# Designing a nanobody against a Leptospira ABM domain-containing protein

The target is an ABM domain-containing protein from Leptospira.

Target sequence: MKQVGFFLPNDSIFKNSVPMIVVVSSYKVLEEKIEEFKKASQEMAKESTESEEGVLRLDVLQGDGDPGRFLFMEIYKNETARKQHLESPQFISWRRAVPEWFSQGSTSIQYIPVHIDFK

Starting nanobody, numbered sequentially like the target: QVQLVESGGGLVQAGGSLRLSCAASGFTVSIDQTHWYRQAPGKEREWVAAIIISSGKTHYADSVKGRFTISRDNAKNTVYLQMNSLKPEDTAVYYCNVLGEVSPYRDEDYWGQGTQVTVSS

Modelled complex:
């Protein structure tokens, strides 16, 4: 017998009940640190998607006309998975290194997915 | 506006102690992590310690492990760095760096202006 699950979530707490957490993070990196940032970010992203079931996607994107501009598209199973990622060894290692390479402060913005393809 | 204020620096003899504070305001939801960095004159900034707010887990650079303790005041957006058994090589400007939410949908990465620690022999 199937149990009727969570069909009618309370929208006022929707952030905690959303099945996925989508975050877009933006970084501006010092010109002389771009290659180091790319390498460190690729390593962190690869380890995260390979070792953390709750990290569904972690794309690292570079601005085509602005090579110091980076954008991470991060998809987590839920808020618990996002918090666990922030505690991971590879994230901590990345977080130790990269902030001194930024030319501006970083931002991360949460989104509600309207449509996501995992093809 | 978001503000980070480091305090607690000063002049201290080797073997002494200081407690640094990082007080954060303007974050409307939560702070995810606080990191301490330091920069000695003519040297690159180096990472010192971190606290993950949600779990309370702490991490330390090898050079300070066993001497420094990072902690948080649950009632305030304030993180402390207790520095014991201070050495002249701990002389630096200490900066806090915060990853935290400024709204329900936005996180930002902020630096404080720094507090000077001078350890005399």
């Amino acid at each position: 017998m199937k149990q009727v699950g969570f069909f009618l979530p309370n929208d006022s707490i929707f952030k905690n009940s959303v099945p996925m957490i989508v975050v877009v993070s933006s970084y501006k990196v010092l010109e002389e640190k771009i290659e180091e940032f790319k390498k460190a970010s690729q390593e962190m992203a690869k380890e995260s998607t390979e070792s953390e079931e709750g990290v569904l996607r972690l794309d690292v994107l570079q601005g085509d006309g602005d090579p110091g501009r980076f954008l991470f598209m991060e998809i987590y199973k839920n808020e618990t998975a996002r918090k666990q990622h922030l505690e991971s060894p590879q994230f901590i290692s990345w977080r130790r290194a990269v902030p001194e390479w930024f030319s501006q402060g970083s931002t991360s913005i949460q989104y509600i997915p309207v449509h996501i393809d995992f093809k | 506006q978001v503000q980070l204020v480091e305090s607690g620096g000063g002049l201290v003899q080797a073997g002494g102690s200081l407690r640094l504070s990082c007080a954060a305001s303007g974050f409307t939801v939560s702070i995810d992590q606080t990191h301490w960095y330091r920069q000695a004159p003519g040297k690159e900034r180096e990472w010192v310690a971190a606290i993950i707010i949600s779990s309370g887990k702490t991490h330390y650079a090898d050079s300070v492990k066993g001497r420094f303790t990072i902690s948080r005041d649950n009632a305030k957006n304030t993180v402390y760095l207790q520095m014991n058994s201070l050495k002249p090589e701990d002389t630096a400007v200490y900066y806090c760096n915060v990853l935290g939410e400024v709204s329900p949908y936005r996180d930002e990465d902020y630096w404080g202006q720094g507090t000077q620690v001078t350890v005399s022999s």

All structures and effects on binding described here come from computation, not from measurement.

## Round 1

Q: What does Asp109Met do in the nanobody's CDR3?

A: It is predicted to strengthen binding greatly. The starting design cannot be placed reliably on the target, whereas the mutant settles with Met109 against the target's Arg95, Pro99 and Phe102. A flexible, nonpolar side chain probably suits this largely hydrophobic patch better than a carboxylate. The mutant becomes the running best.

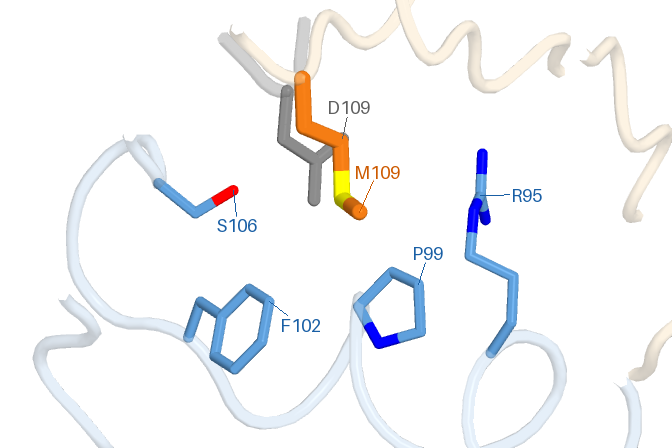
Asp109Met, with the old side chain in gray, the new in orange, and target Arg95, Pro99, Phe102 and Ser106 in blue. Only one of the repeated predictions is pictured each time, with dashes for its possible hydrogen bonds; the text follows the consensus of the predictions, so the two can differ.

## Round 2

Q: How does Asn97Ser, also in CDR3, fare?

A: Predicted affinity decreases sharply. Serine keeps asparagine's hydrogen bonding to target Arg95 but no longer reaches Pro99, and binder Arg106 loses contact with target Ile109. Hydrogen bonds alone seem insufficient here, so Asn97 stays.

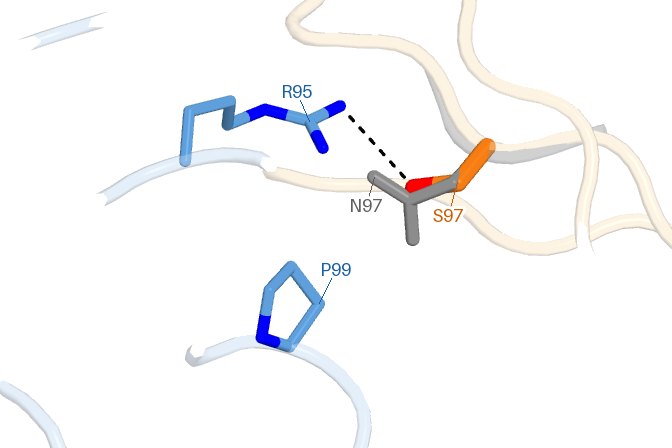
Asn97Ser beside target Arg95 and Pro99.

## Round 3

Q: What happens with Gln33Asp in CDR1?

A: Predicted binding is improved. Glutamine's hydrogen bond to the backbone of target Leu86 gives way to a salt bridge with target Arg95. Elsewhere, binder His59 gains contact with target Ile92, while binder Tyr37 loses a hydrogen bond to Arg95's backbone. The charge pairing likely explains the gain, and Asp33 joins the running best.

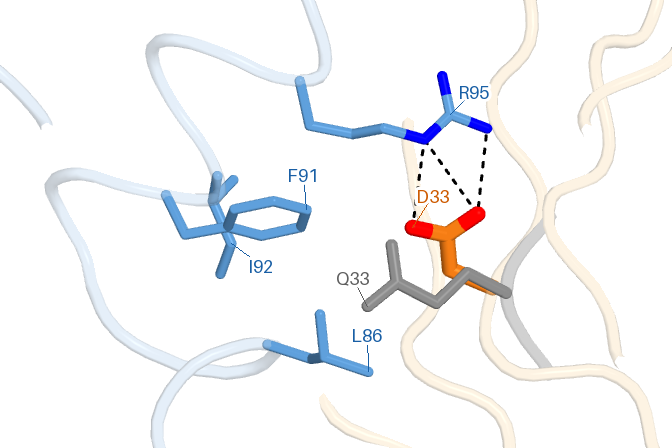
Gln33Asp with target Leu86, Phe91, Ile92 and Arg95.

## Round 4

Q: What about His35Gln, further along CDR1?

A: This mutant is predicted to bind worse. Histidine lies against both Arg95 and Arg96 of the target, but glutamine meets only Arg95, and binder Asn97 loses its backbone hydrogen bond to that residue. Spanning both arginines may matter, and His35 is retained.

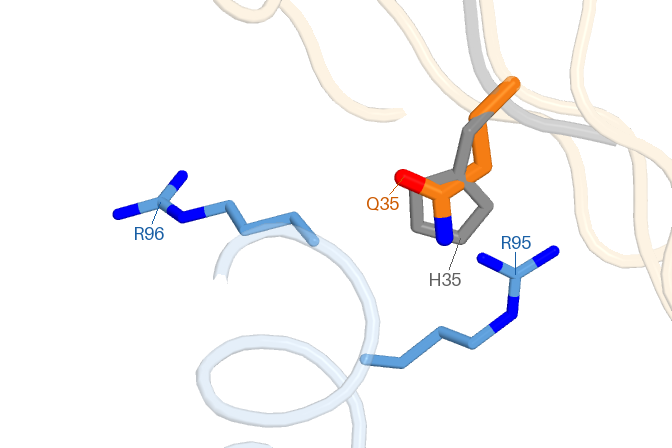
His35Gln next to target Arg95 and Arg96.

## Round 5

Q: What is the effect of Asp33Val?

A: It is predicted to weaken binding substantially. The salt bridge to target Arg95 disappears, and valine finds no lasting partner. A new backbone hydrogen bond between binder Met109 and target Ser106 does not appear to compensate. This supports a role for the negative charge, and Asp33 stays.

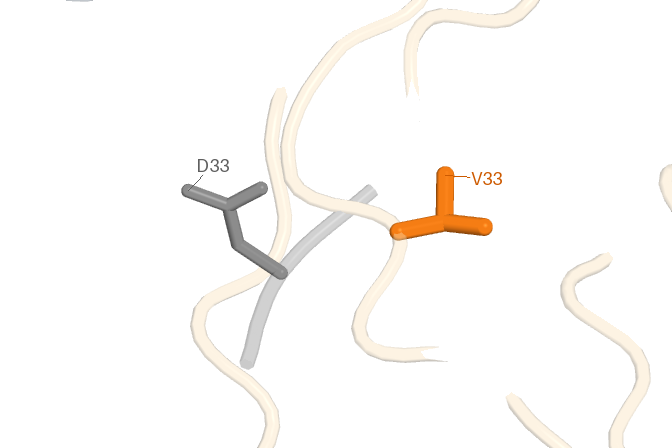
Asp33Val, with the old binder overlaid on the new pose and no target residue near enough to draw.

## Round 6

Q: How do Asp32Asn in CDR1 and Tyr105Gly in CDR3 perform together?

A: Predicted affinity increases. Asp32 only grazes target Leu86, while Asn32 rests against it, perhaps because a neutral amide sits more comfortably beside leucine. Gly105 gives up tyrosine's side-chain contact with target Gln110 but keeps the hydrogen bond between their backbones. Neither mutation can be credited alone, and both enter the running best.

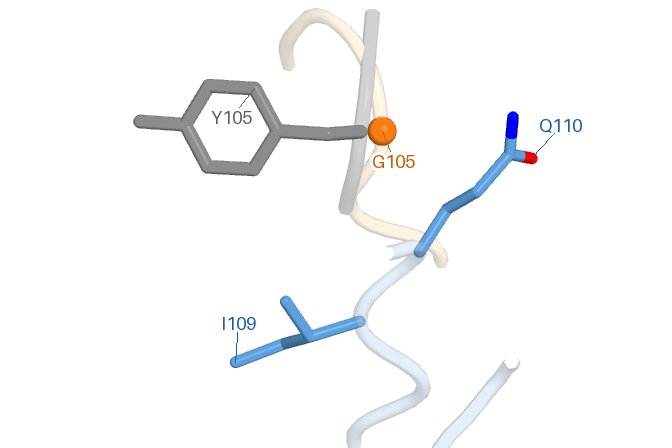
Tyr105Gly alongside target Ile109 and Gln110.

## Round 7

Q: What follows from Leu99Gly in CDR3?

A: Predicted binding is unchanged. Leucine leans on target Arg95, which glycine hardly reaches. Binder Asn32 also loses target Leu86, and binder Met109 loses target Phe102. The contacts do not explain why these losses cost so little. The running best keeps Leu99.

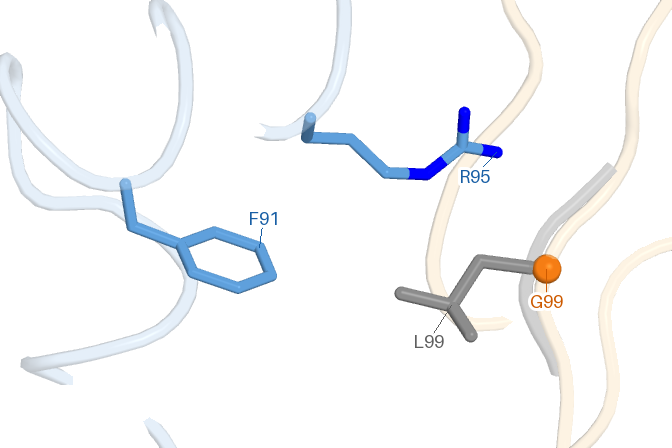
Leu99Gly near target Phe91 and Arg95.

## Round 8

Q: What if Asn97Gly and Arg106Phe are combined in CDR3?

A: The pair is predicted to bind far worse. Beforehand, Asn97 engages target Arg95 and Pro99, and Arg106 touches target Thr107. Afterward, the nanobody has no dependable modelled position. Round 2 makes the loss of Asn97 a plausible cause, but the two effects cannot be separated. Both mutations are dropped.

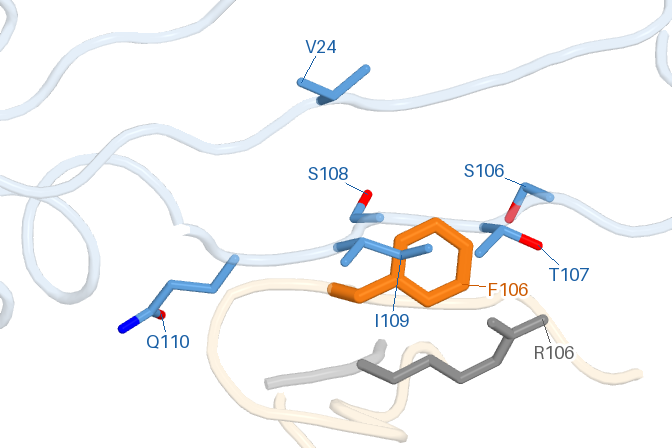
Arg106Phe, overlaid on the earlier design's pose, with target Val24 and Ser106 through Gln110.

## Round 9

Q: Does Glu108Gly in CDR3 alter binding?

A: Predicted affinity holds about level. Glutamate merely brushes target Ser106 and Thr107, and glycine brushes only Ser106, so this side chain probably contributes little. The running best stands.

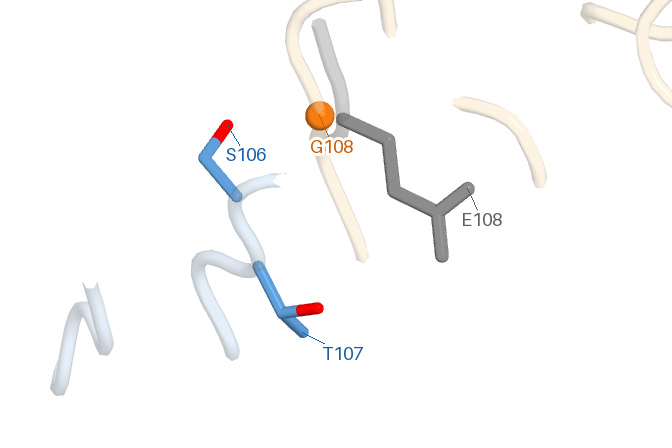
Glu108Gly beside target Ser106 and Thr107.

## Round 10

Q: How does Arg106Ile fare?

A: It makes no appreciable difference to predicted binding. Arginine's contact with target Thr107 is exchanged for one with Ile109 on the same strand. The positive charge seems dispensable, but with no gain, Arg106 remains.

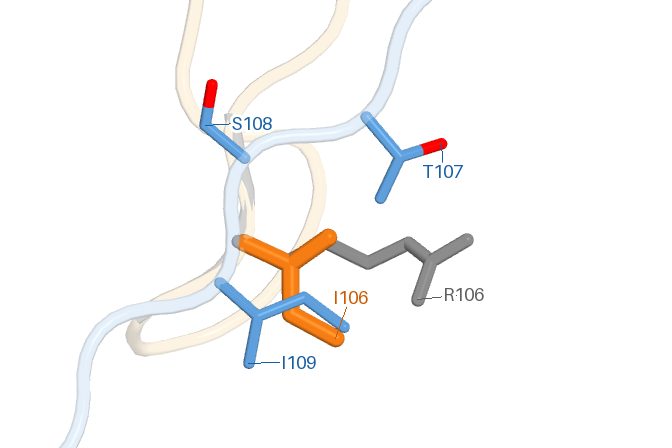
Arg106Ile with target Thr107, Ser108 and Ile109.

## Round 11

Q: What does Ile52Leu do in CDR2?

A: The mutant is predicted to bind about equally well. Leucine preserves the contact with target Glu87 and adds Ile92, while binder Ser55 gains a hydrogen bond to Glu87. Either aliphatic shape seems to fit, and the extra contacts bring no evident benefit. Ile52 stays.

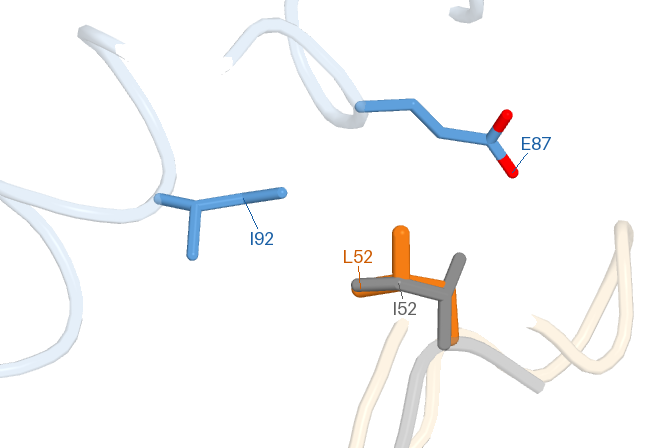
Ile52Leu near target Glu87 and Ile92.

## Round 12

Q: What comes of His35Met?

A: Predicted binding is essentially unchanged. Like histidine, methionine touches target Arg95 and Arg96, and it also reaches Ile92. Binder Arg45 gains a salt bridge with target Glu100. Compared with glutamine in round 4, this suggests that covering both arginines matters more than having a ring. His35 is kept.

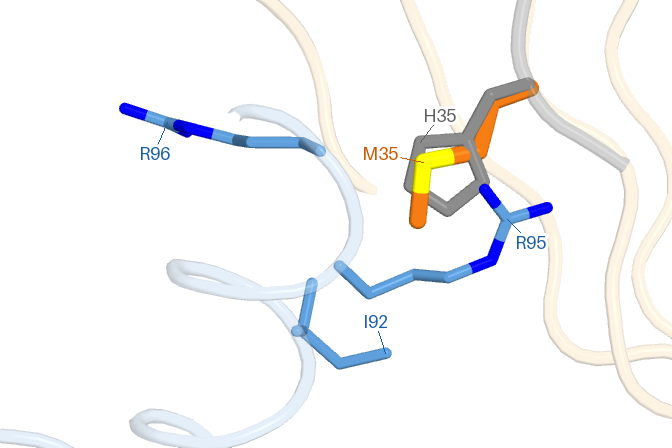
His35Met with target Ile92, Arg95 and Arg96.

## Round 13

Q: How does the design respond to His59Ala in CDR2?

A: Predicted affinity stays much the same. Histidine sits against target Ile92, while alanine makes no persistent contact, so that interaction is probably minor. The mutation is not carried forward.

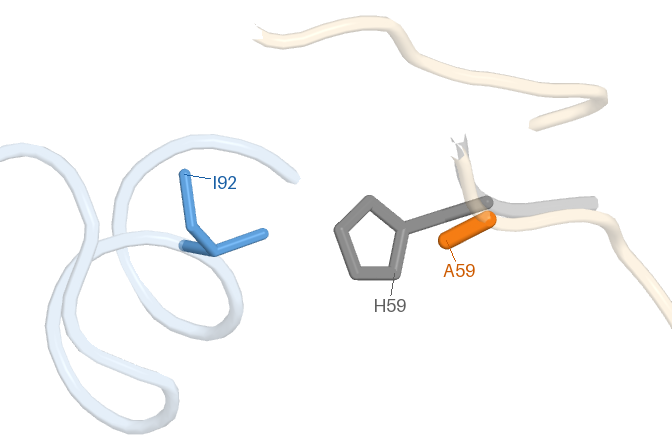
His59Ala next to target Ile92.

## Round 14

Q: What do Asn97Tyr and Asp107Glu do together in CDR3?

A: They are predicted to weaken binding greatly. Glu107 preserves aspartate's salt bridge with target Arg82 and backbone pairing with Ser108. Tyr97 touches target Arg95 and Pro99 but lacks asparagine's hydrogen bonds.

Binder Asn32, His35 and Leu99 also lose contact with target Leu86, Arg96 and Arg95, respectively, although binder Tyr37 and Ser55 gain hydrogen bonds. The bulky tyrosine is the likelier cause, but it is not tested alone. Neither mutation is kept.

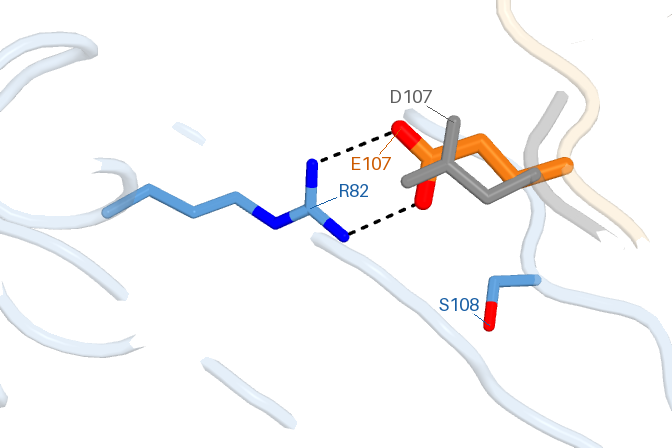
Asp107Glu facing target Arg82 and Ser108.

## Round 15

Q: And what about Asn97Glu?

A: Predicted binding is reduced. Glutamate keeps the contact with target Pro99 and forms a salt bridge with Arg95, but asparagine's hydrogen bonds, including the backbone one, are lost. Charge pairing apparently cannot replace that precise fit, so Asn97 remains.

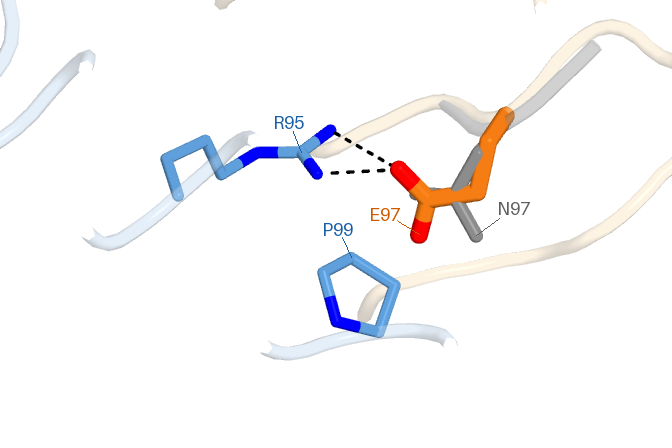
Asn97Glu beside target Arg95 and Pro99.

## Round 16

Q: What does Leu99Tyr bring?

A: Predicted affinity barely moves. Tyrosine trades leucine's contact with target Arg95 for one with Leu86, plus hydrogen bonds to Arg82 and Ser108. Binder Ser55 and Glu108 also gain contacts with target Glu87 and Thr107, respectively. With glycine similarly neutral, this position seems permissive. Leu99 stays.

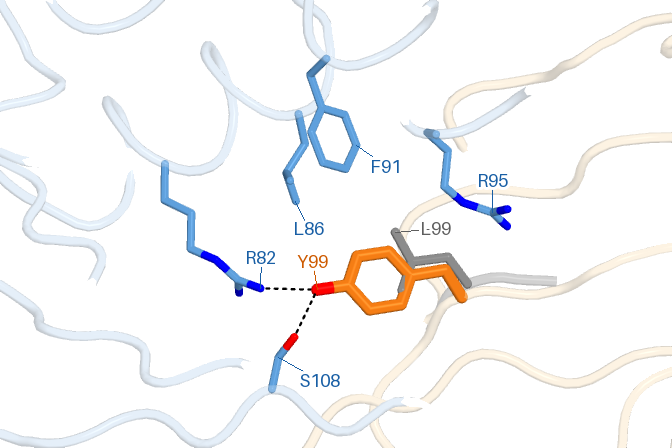
Leu99Tyr among target Arg82, Leu86, Phe91, Arg95 and Ser108.

## The overall best design

The best design comes from round 6 and carries Asp32Asn, Gln33Asp, Tyr105Gly and Asp109Met. It is predicted to bind far better than the starting nanobody, with a confidently modelled interface.

Final sequence: QVQLVESGGGLVQAGGSLRLSCAASGFTVSINDTHWYRQAPGKEREWVAAIIISSGKTHYADSVKGRFTISRDNAKNTVYLQMNSLKPEDTAVYYCNVLGEVSPGRDEMYWGQGTQVTVSS

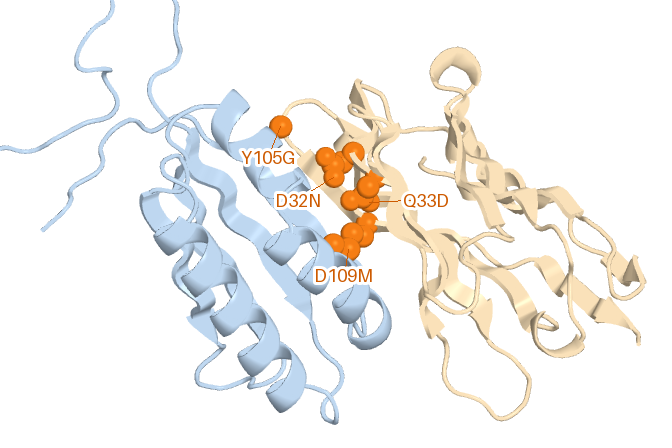
The final complex, with the target in pale blue, the nanobody in pale orange and the mutated side chains as orange spheres.

## What this target wants from a binder

The predictions favor a binder built around the target's helical Arg95 and nearby Pro99. That means aspartate at binder position 33 for a salt bridge, histidine or methionine at 35 to cover Arg95 and Arg96, and asparagine at 97 to combine hydrogen bonding with Pro99 contact. Nonpolar methionine is favored at 109, beside Pro99 and Phe102.

In the model, CDR3 also pairs with a target strand, through backbone hydrogen bonds from Gly105 to Gln110 and from Asp107 to Ser108. Asp107 additionally bridges to target Arg82. Framework residues Tyr37 and Trp47 meet target Arg96, and Trp111 meets Pro99 and Glu100, though these three go untested. Binder positions 52, 59, 99, 106 and 108 tolerate the single substitutions tried.

The predictions argue against valine at 33, glutamine at 35, aspartate at 109 and replacing Asn97. Extra contacts alone do not reliably raise predicted affinity.